Mutating a nanobody against a GIY-YIG nuclease family protein

The target is a GIY-YIG nuclease family protein from Eubacteriales.

Target sequence: MADKETKKQLISAYKERARTQAGGVYLIRNKENGRIFLDDAPDISAAENRFCFAQQTGSCVNIRLGKDWARYGGGAFEFEALETIDKNEDQTAAEFRDDLDVLKNMWLEKYDPAVLY

Starting nanobody, numbered sequentially along the chain: QVQLQESGGGLVQPGGSLRLSCAASGRTSGSLSMSWFRQAPGKEREFVATASGSGRVTFYADSVQGRFTVSRDNAKNTVYLQMNSLKPEDTAVYYCAIRVPGDSGTYEYYWGQGTQVTVSS

A model of the two together, with the target as the first chain:
């Protein structure tokens, strides 16, 4: 019984990890002023890891956030994956970047340009 | 070099439908996003719809959302625009465009010659 539940949990964690290694569109929100930085990444998990590492070390994750990162600190920011998309086995990296760019533009249309970094 | 040829334009009554096609030929380094733009007389060219290189991601201008559908057939290097519930305001020359990465991380568009769509009673 315990071995079955443990194997189930490991399989579920593997499936969830594989899904989170997909590309997609994410945002970083400044909770103090509501401004957002929106971008795509070929690996959303890697993008989130870079964000978390930047928060832990105090380094700014992206130059566009630099002034507010210095002013409010990295802890004022939060990361949110908006949508993920897997790369097809037959896609080149350039073709996948094109899918991601189109997806990013779709999400950008949902936000007031005045709140974008 | 990439050449784009639009077809399928014409005269249609309000509420009618048309299907535009845009065939790409020439050298490409892979499937790239293809877009539809339109230009009414006396107005600037405006975005209508895009299909990503894989065709899995589509994006529409608000004015056509729900009425137009973009799709593509990568085996034929062709993108389609199914236009339903057409209105007189949709009257324009419709252009197909393919986006190509340019120097310095920018993009360049290659344009077709356009196809006329006229919605009139």
């Amino acid at each position: 019984m315990a071995d079955k539940e443990t194997k189930k949990q490991l399989i579920s964690a593997y499936k969830e990890r594989a899904r989170t290694q997909a590309g997609g569109v994410y945002l970083i929100r400044n909770k103090e002023n509501g401004r957002i930085f929106l971008d795509d990444a070929p690996d959303i998990s890697a993008a989130e890891n870079r964000f978390c590492f930047a928060q832990q070390t105090g380094s700014c994750v992206n130059i566009r956030l630099g002034k507010d990162w210095a002013r409010y600190g990295g802890g004022a920011f939060e990361f949110e994956a908006l949508e993920t998309i897997d790369k097809n086995e037959d896609q080149t990296a350039a073709e996948f970047r094109d899918d991601l760019d189109v997806l990013k533009n779709m999400w950008l249309e949902k936000y007031d340009p005045a709140v974008l970094y | 070099q990439v050449q784009l040829q639009e077809s399928g334009g014409g005269l249609v009554q309000p509420g009618g439908s048309l299907r535009l096609s845009c065939a790409a030929s020439g050298r490409t380094s892979g499937s790239l996003s293809m877009s539809w733009f339109r230009q009414a007389p006396g107005k600037e060219r405006e975005f209508v719809a895009t299909a990503s290189g894989s065709g899995r991601v589509t994006f529409y201008a608000d004015s056509v959302q729900g009425r137009f559908t973009v799709s593509r057939d990568n085996a034929k290097n062709t993108v389609y625009l199914q236009m339903n519930s057409l209105k007189p305001e949709d009257t324009a020359v419709y252009y197909c465009a393919i986006r190509v990465p340019g120097d310095s991380g920018t993009y360049e568009y290659y344009w077709g010659q356009g196809t006329q769509v006229t919605v009139s009673s």

Every structure and binding outcome here comes from computational prediction, not from measurement.

Following S33F, the complex shows impaired binding in the prediction. In the starting design, our first template, Ser33 of CDR1 hydrogen-bonds to the target's Asp98 through both backbone and side chain. With phenylalanine there, the nanobody cannot be placed reliably. A nonpolar ring has no hydrogen bond to offer a carboxylate, which may explain the loss. Ser33 stays.

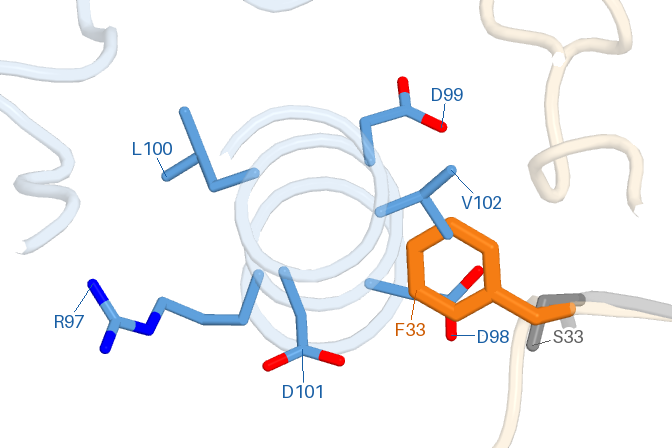
S33F laid onto the template's pose near target Asp98, Asp101 and Val102, with the old side chain in gray, the new one in orange and target residues in blue. Dashes in these pictures mark polar contacts in a single prediction; the description keeps to bonds found in a majority of the models.

S31A seems to enhance predicted affinity. Ser31, also in CDR1, makes a backbone hydrogen bond to the target's Glu95, whereas Ala31 has no lasting contact. Its neighbor Leu32, however, now rests against target Asp98. The benefit may come from a small resettling of the loop, and this variant becomes the template.

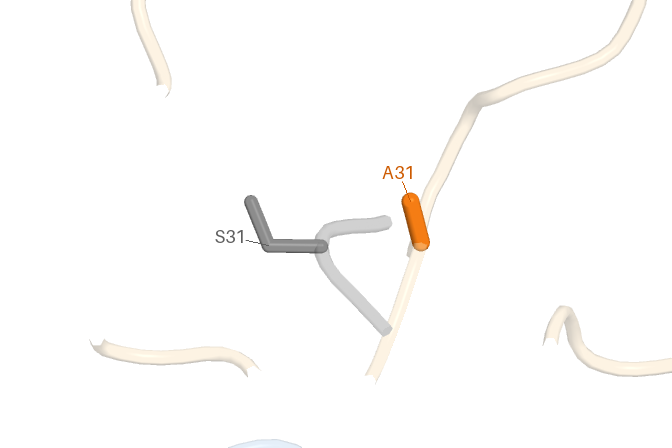
S31A, with the old binder laid onto the new pose and no target residue close enough to draw.

T58L vs. the template: about equivalent in predicted binding. Thr58 of CDR2 only grazes the target's Met106, and leucine does the same. Extra hydrophobic bulk apparently finds little to work with at the edge of the interface, so Thr58 is kept.

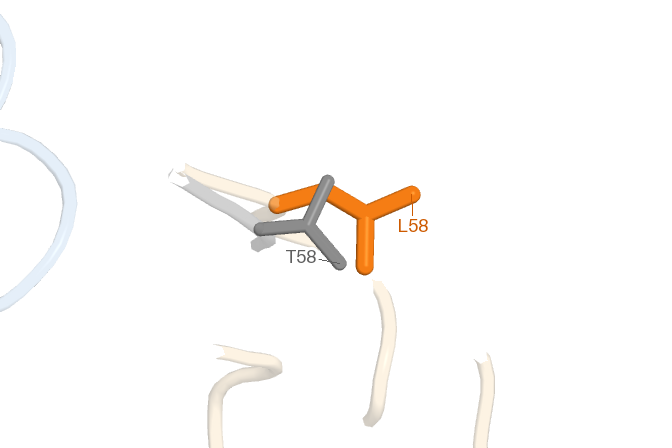
T58L, with no target residue close enough to draw.

Summary for S52N/G53I: a large predicted setback. In the template's CDR2, Ser52 hydrogen-bonds to target Asp99 and lies against Asp99 and Val102, while the backbone of Gly53 bonds to Asp98. The variant has no dependable binding pose. Both replacements are larger and could crowd a loop that runs close to the target's helix, but their effects cannot be separated. Neither is kept.

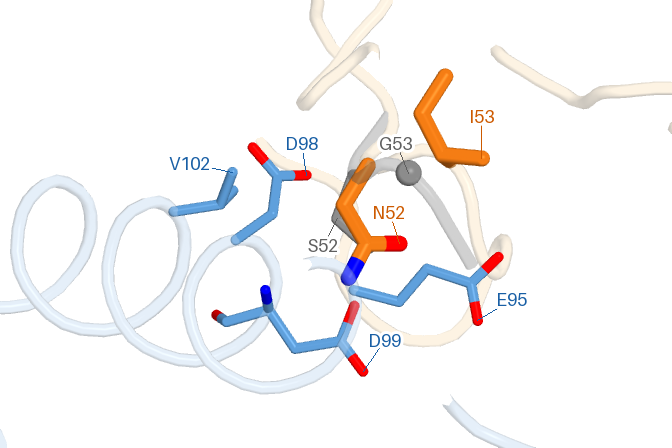
S52N/G53I laid onto the template's pose, beside target Glu95, Asp98, Asp99 and Val102.

When L32R/S52W is introduced into the template, predicted binding is greatly weakened. Leu32's contact with target Asp98 and Ser52's contacts with Asp99 and Val102 give way to a complex with no well-defined arrangement. Tryptophan may be too much for a space that holds serine, and arginine may disturb the seating of CDR1. Either could be responsible, and both are dropped.

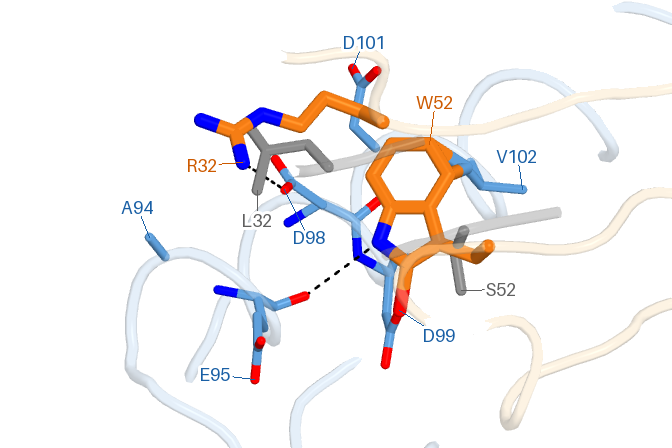
L32R/S52W among target Ala94, Glu95, Asp98, Asp99 and Val102.

The S54L variant is expected to lose much of its affinity for the target. Ser54 of CDR2 hydrogen-bonds to the target's Asp99, and with leucine the prediction settles on no convincing pose. The likely problem is that a polar partner for the carboxylate has been swapped for plain hydrocarbon. The template is unchanged.

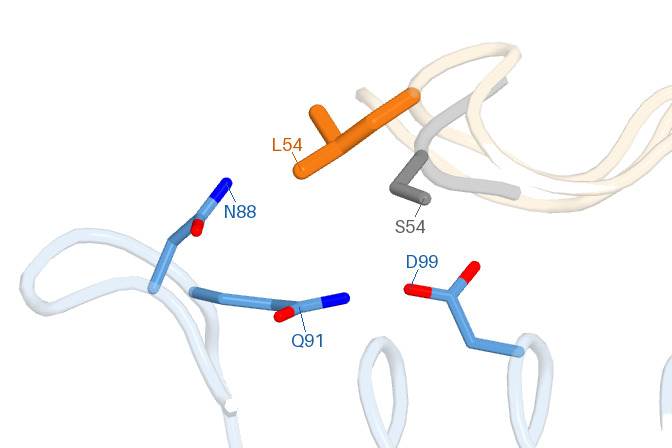
S54L near target Asn88, Gln91 and Asp99.

Following S54R, the modelled complex shows essentially unchanged binding. Arginine gives up serine's hydrogen bond to target Asp99, but it lies along Asp90 and Glu95, forms salt bridges with them and bonds to the Asp90 backbone. The binder's Arg56 also comes to rest against Asp99. So a long side chain can fit at position 54, apparently when it finds polar partners of its own. The exchange looks even, and Ser54 stays.

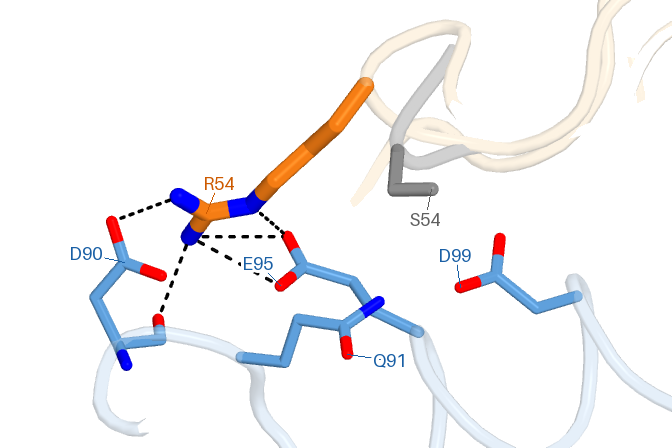
S54R with target Asp90, Gln91, Glu95 and Asp99.

G53A seems to improve affinity in the model. Alanine keeps glycine's backbone hydrogen bond to target Asp98 and adds close contact with Glu95 and Asp98. Next door, the binder's Ser54 gains a backbone hydrogen bond to Asp99. A methyl group probably fills a small gap against the helix, and it may also steady the loop, since alanine is less flexible than glycine. G53A joins S31A in the template.

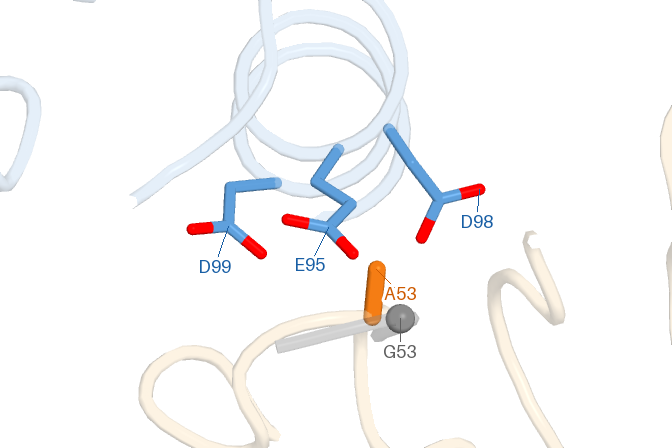
G53A beside target Glu95, Asp98 and Asp99.

S33F vs. this updated template: far weaker, by prediction. Ser33 here holds target Asp98 through a backbone hydrogen bond, and phenylalanine again leaves the nanobody without a reliable placement. The two alanines do not rescue it, which supports the idea that an aromatic ring is a poor match for this acidic spot. The mutation is set aside.

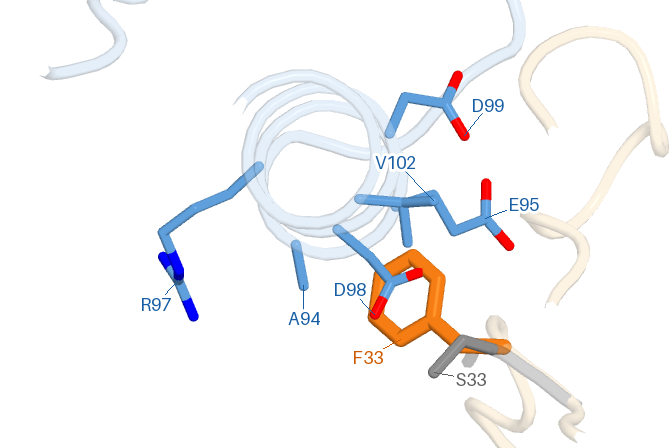
S33F laid onto the template's pose, near target Glu95, Asp98, Asp99 and Val102.

Summary for V57I/Y107P: a setback in predicted binding. Val57 of CDR2 nestles against target Asp99, Val102 and Leu103, and isoleucine touches the same residues. Position 107, in CDR3, has no persistent contact as tyrosine or proline. Elsewhere, the binder's Leu32 loses the contact it has with Glu95 in the template. Proline might reshape CDR3, or isoleucine might nudge the binder aside, but this trial cannot say which. Neither is carried forward.

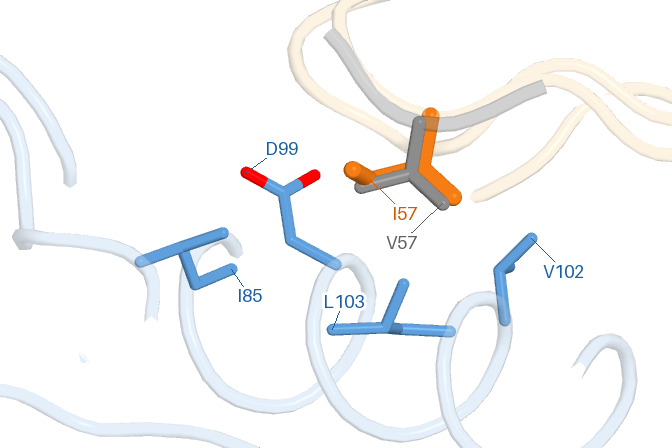
V57I with target Ile85, Asp99, Val102 and Leu103.

When R56S is introduced, computed binding to the target is sharply weakened. Arg56 of CDR2 forms a salt bridge with Asp99 on the target's helix and a hydrogen bond to the backbone of Asp86 in a nearby loop. Serine merely brushes Asp99. It lacks both the charge and the reach to span these sites, which suggests that Arg56 is an anchor. The template keeps it.

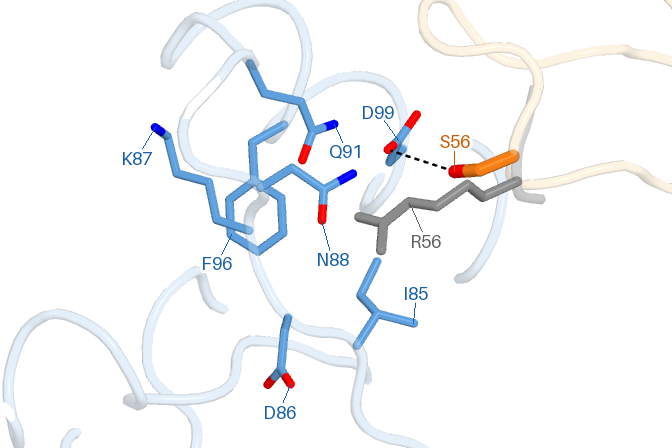
R56S near target Asp86, Asn88, Gln91 and Asp99.

The S54T variant is predicted to lose affinity. Ser54 bonds to target Asp99 through both side chain and backbone, and threonine keeps only the side-chain bond. It adds contact with Gln91 and Glu95, and the binder's Arg56 now meets Asn88, but Leu32 slips off Glu95. The branched side chain probably shifts the loop enough to cost more than the new contacts return. Ser54 remains.

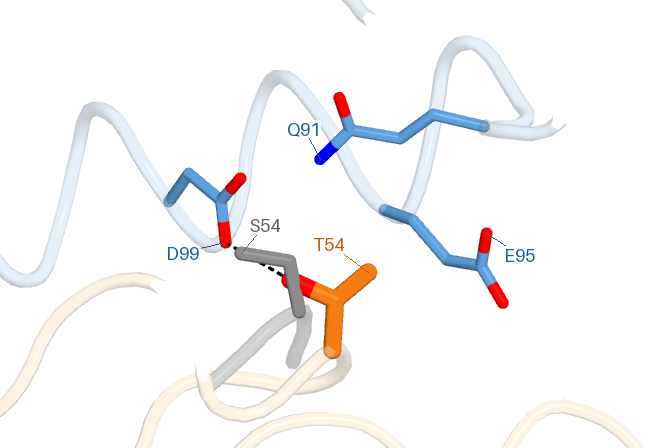
S54T with target Gln91, Glu95 and Asp99.

Following S33T/S52T, the complex shows poorer predicted binding. Locally, both threonines look comfortable. Thr33 keeps the backbone bond to target Asp98 and adds a side-chain bond, while Thr52 keeps serine's contacts with Asp99 and Val102 and also touches Asp98. But the binder's Ala53 loses its snug fit against Glu95 and Asp98, and Ser54 loses its backbone bond to Asp99, the very contacts that came with G53A. One or both added methyl groups may be propping CDR2 away from the helix. The pair is dropped.

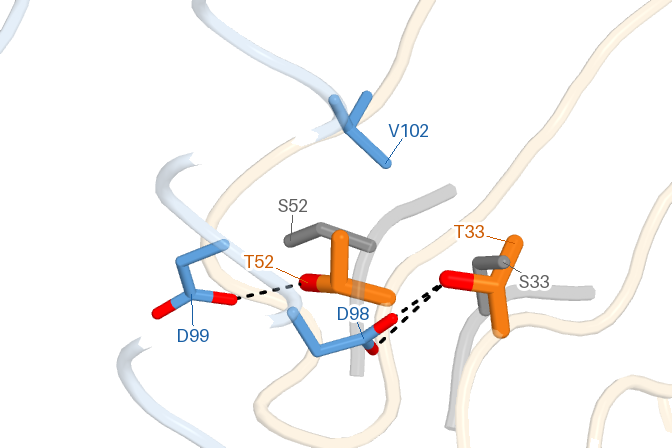
S33T/S52T beside target Asp98, Asp99 and Val102.

Y107F seems to diminish modelled affinity. The mutation removes only a hydroxyl group from CDR3, and neither tyrosine nor phenylalanine touches the target consistently. The contacts do not explain this result. Tyr107 stays.

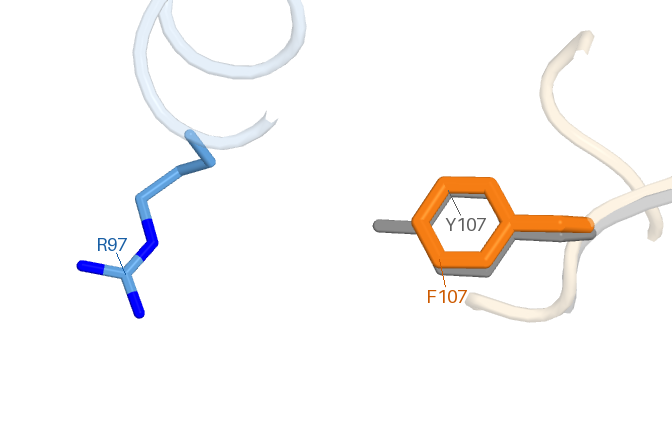
Y107F near target Arg97.

S33R/P101L vs. the template: stronger in the prediction. Arg33 retains serine's backbone bond to target Asp98, lies against Asp98 and Val102, and forms salt bridges with Asp98 and Asp101. In CDR3, Pro101 has no stable contact and its leucine replacement only skims Ala94, which the binder's Leu32 now also contacts. A flexible, positive side chain suits these aspartates in a way phenylalanine cannot, so Arg33 is a plausible source of the gain. Neither mutation is tested alone, though, and both enter the template.

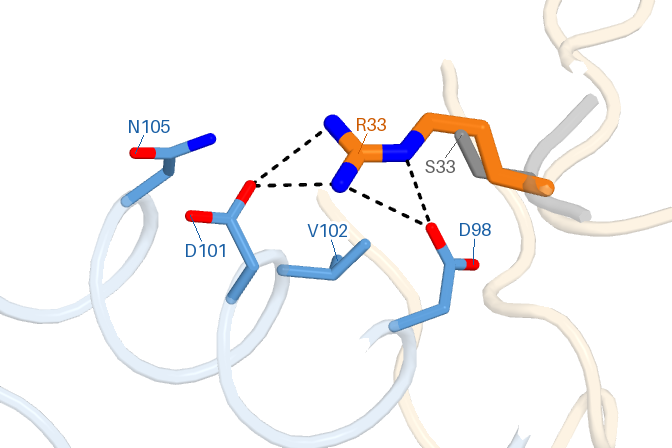
S33R with target Asp98, Asp101, Val102 and Asn105.

Summary for L32R/T58A: a major setback in computed binding. Leu32 sits against target Ala94, Glu95 and Asp98, whereas Arg32 holds no steady contact despite the acids nearby. Position 58 still just grazes Met106. The binder's Ala31 picks up Ala94 and Arg56 picks up Ile85, but Arg33 loses its backbone bond to Asp98, and Ala53 loses one to Asp99. The contacts point toward the loss of leucine's packing, although T58A may contribute. Both are left behind.

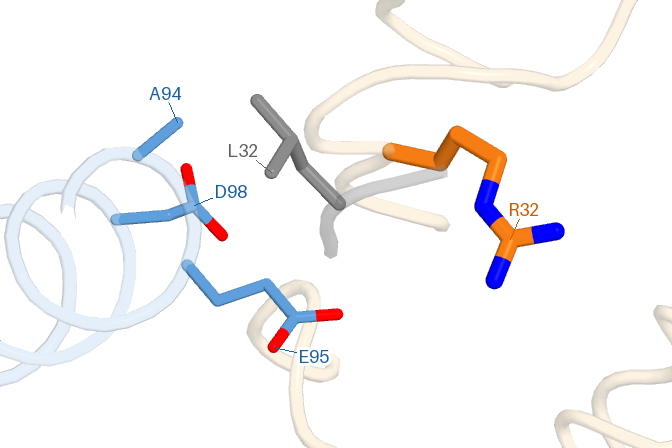
L32R near target Ala94, Glu95 and Asp98.

When S52D is introduced into the template, predicted binding is severely weakened. Ser52's hydrogen bond to target Asp99 and its close fit against Asp99 and Val102 are replaced by no credible pose at all. Aspartate puts a negative charge beside Asp98 and Asp99, so repulsion is likely. Size may matter too, since every variant with a larger residue here fares worse, though the others all carry a second mutation. Ser52 is retained.

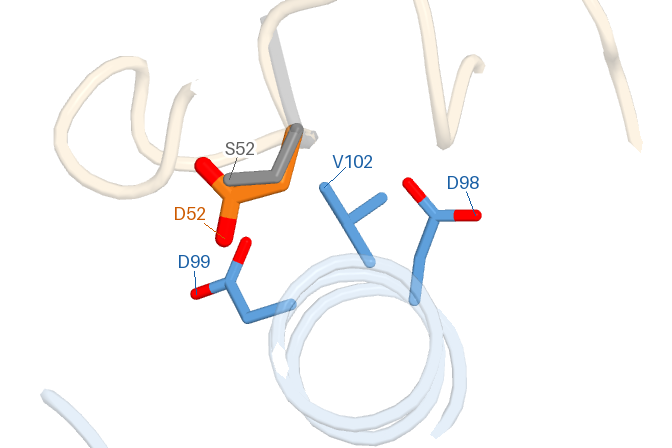
S52D laid onto the template's pose, beside target Asp98, Asp99 and Val102.

The best design overall carries S31A/S33R/G53A/P101L. It is predicted to bind far better than the starting nanobody, with moderate confidence in the modelled interface.

Final sequence: QVQLQESGGGLVQPGGSLRLSCAASGRTSGALRMSWFRQAPGKEREFVATASASGRVTFYADSVQGRFTVSRDNAKNTVYLQMNSLKPEDTAVYYCAIRVLGDSGTYEYYWGQGTQVTVSS

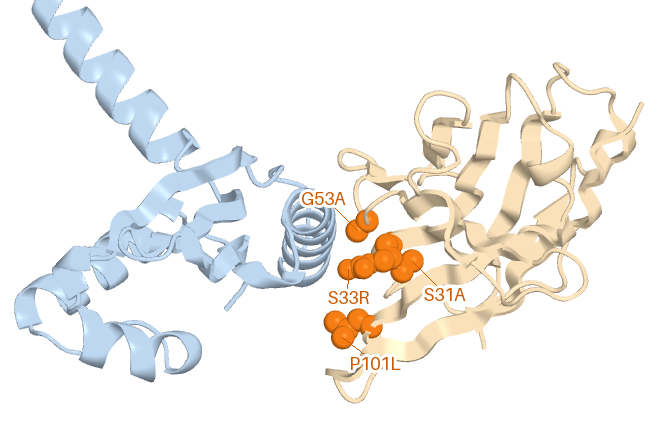
The whole final complex, with the target in pale blue, the binder in pale orange and the side chains that differ from the start as orange spheres.

The predictions favor a binder that meets the target's acidic helix, centered on Asp98 and Asp99, with positive charge in the right places. Binder Arg33 pairs with Asp98 and Asp101, and Arg99 also pairs with Asp98. Arg56 ties Asp99 to the target loop holding Asp86 and Gln91. Between them, the models prefer a tight CDR2 made of small residues: serine at 52 and 54 to hydrogen-bond with Asp99, and alanine at 53 to fit against Glu95 and Asp98. Arginine is tolerated at 54 but brings no clear gain.

Packing completes the predicted interface. Binder Leu32 covers target Ala94, Glu95 and Asp98, Thr50 meets Val102, Val57 rests on Val102 and Leu103, and Phe59 lies on Met106 and Glu109. Away from direct contact, the predictions favor alanine at 31 and tyrosine at 107.

They disfavor phenylalanine at 33, aspartate at 52, leucine or threonine at 54, and cutting Arg56 down to serine. With less certainty, because the mutations come in pairs, they also argue against other added bulk at 52, isoleucine at 53 and arginine at 32. Even on this acidic surface, a new charge or contact seems to help only when CDR1 and CDR2 stay seated against the helix.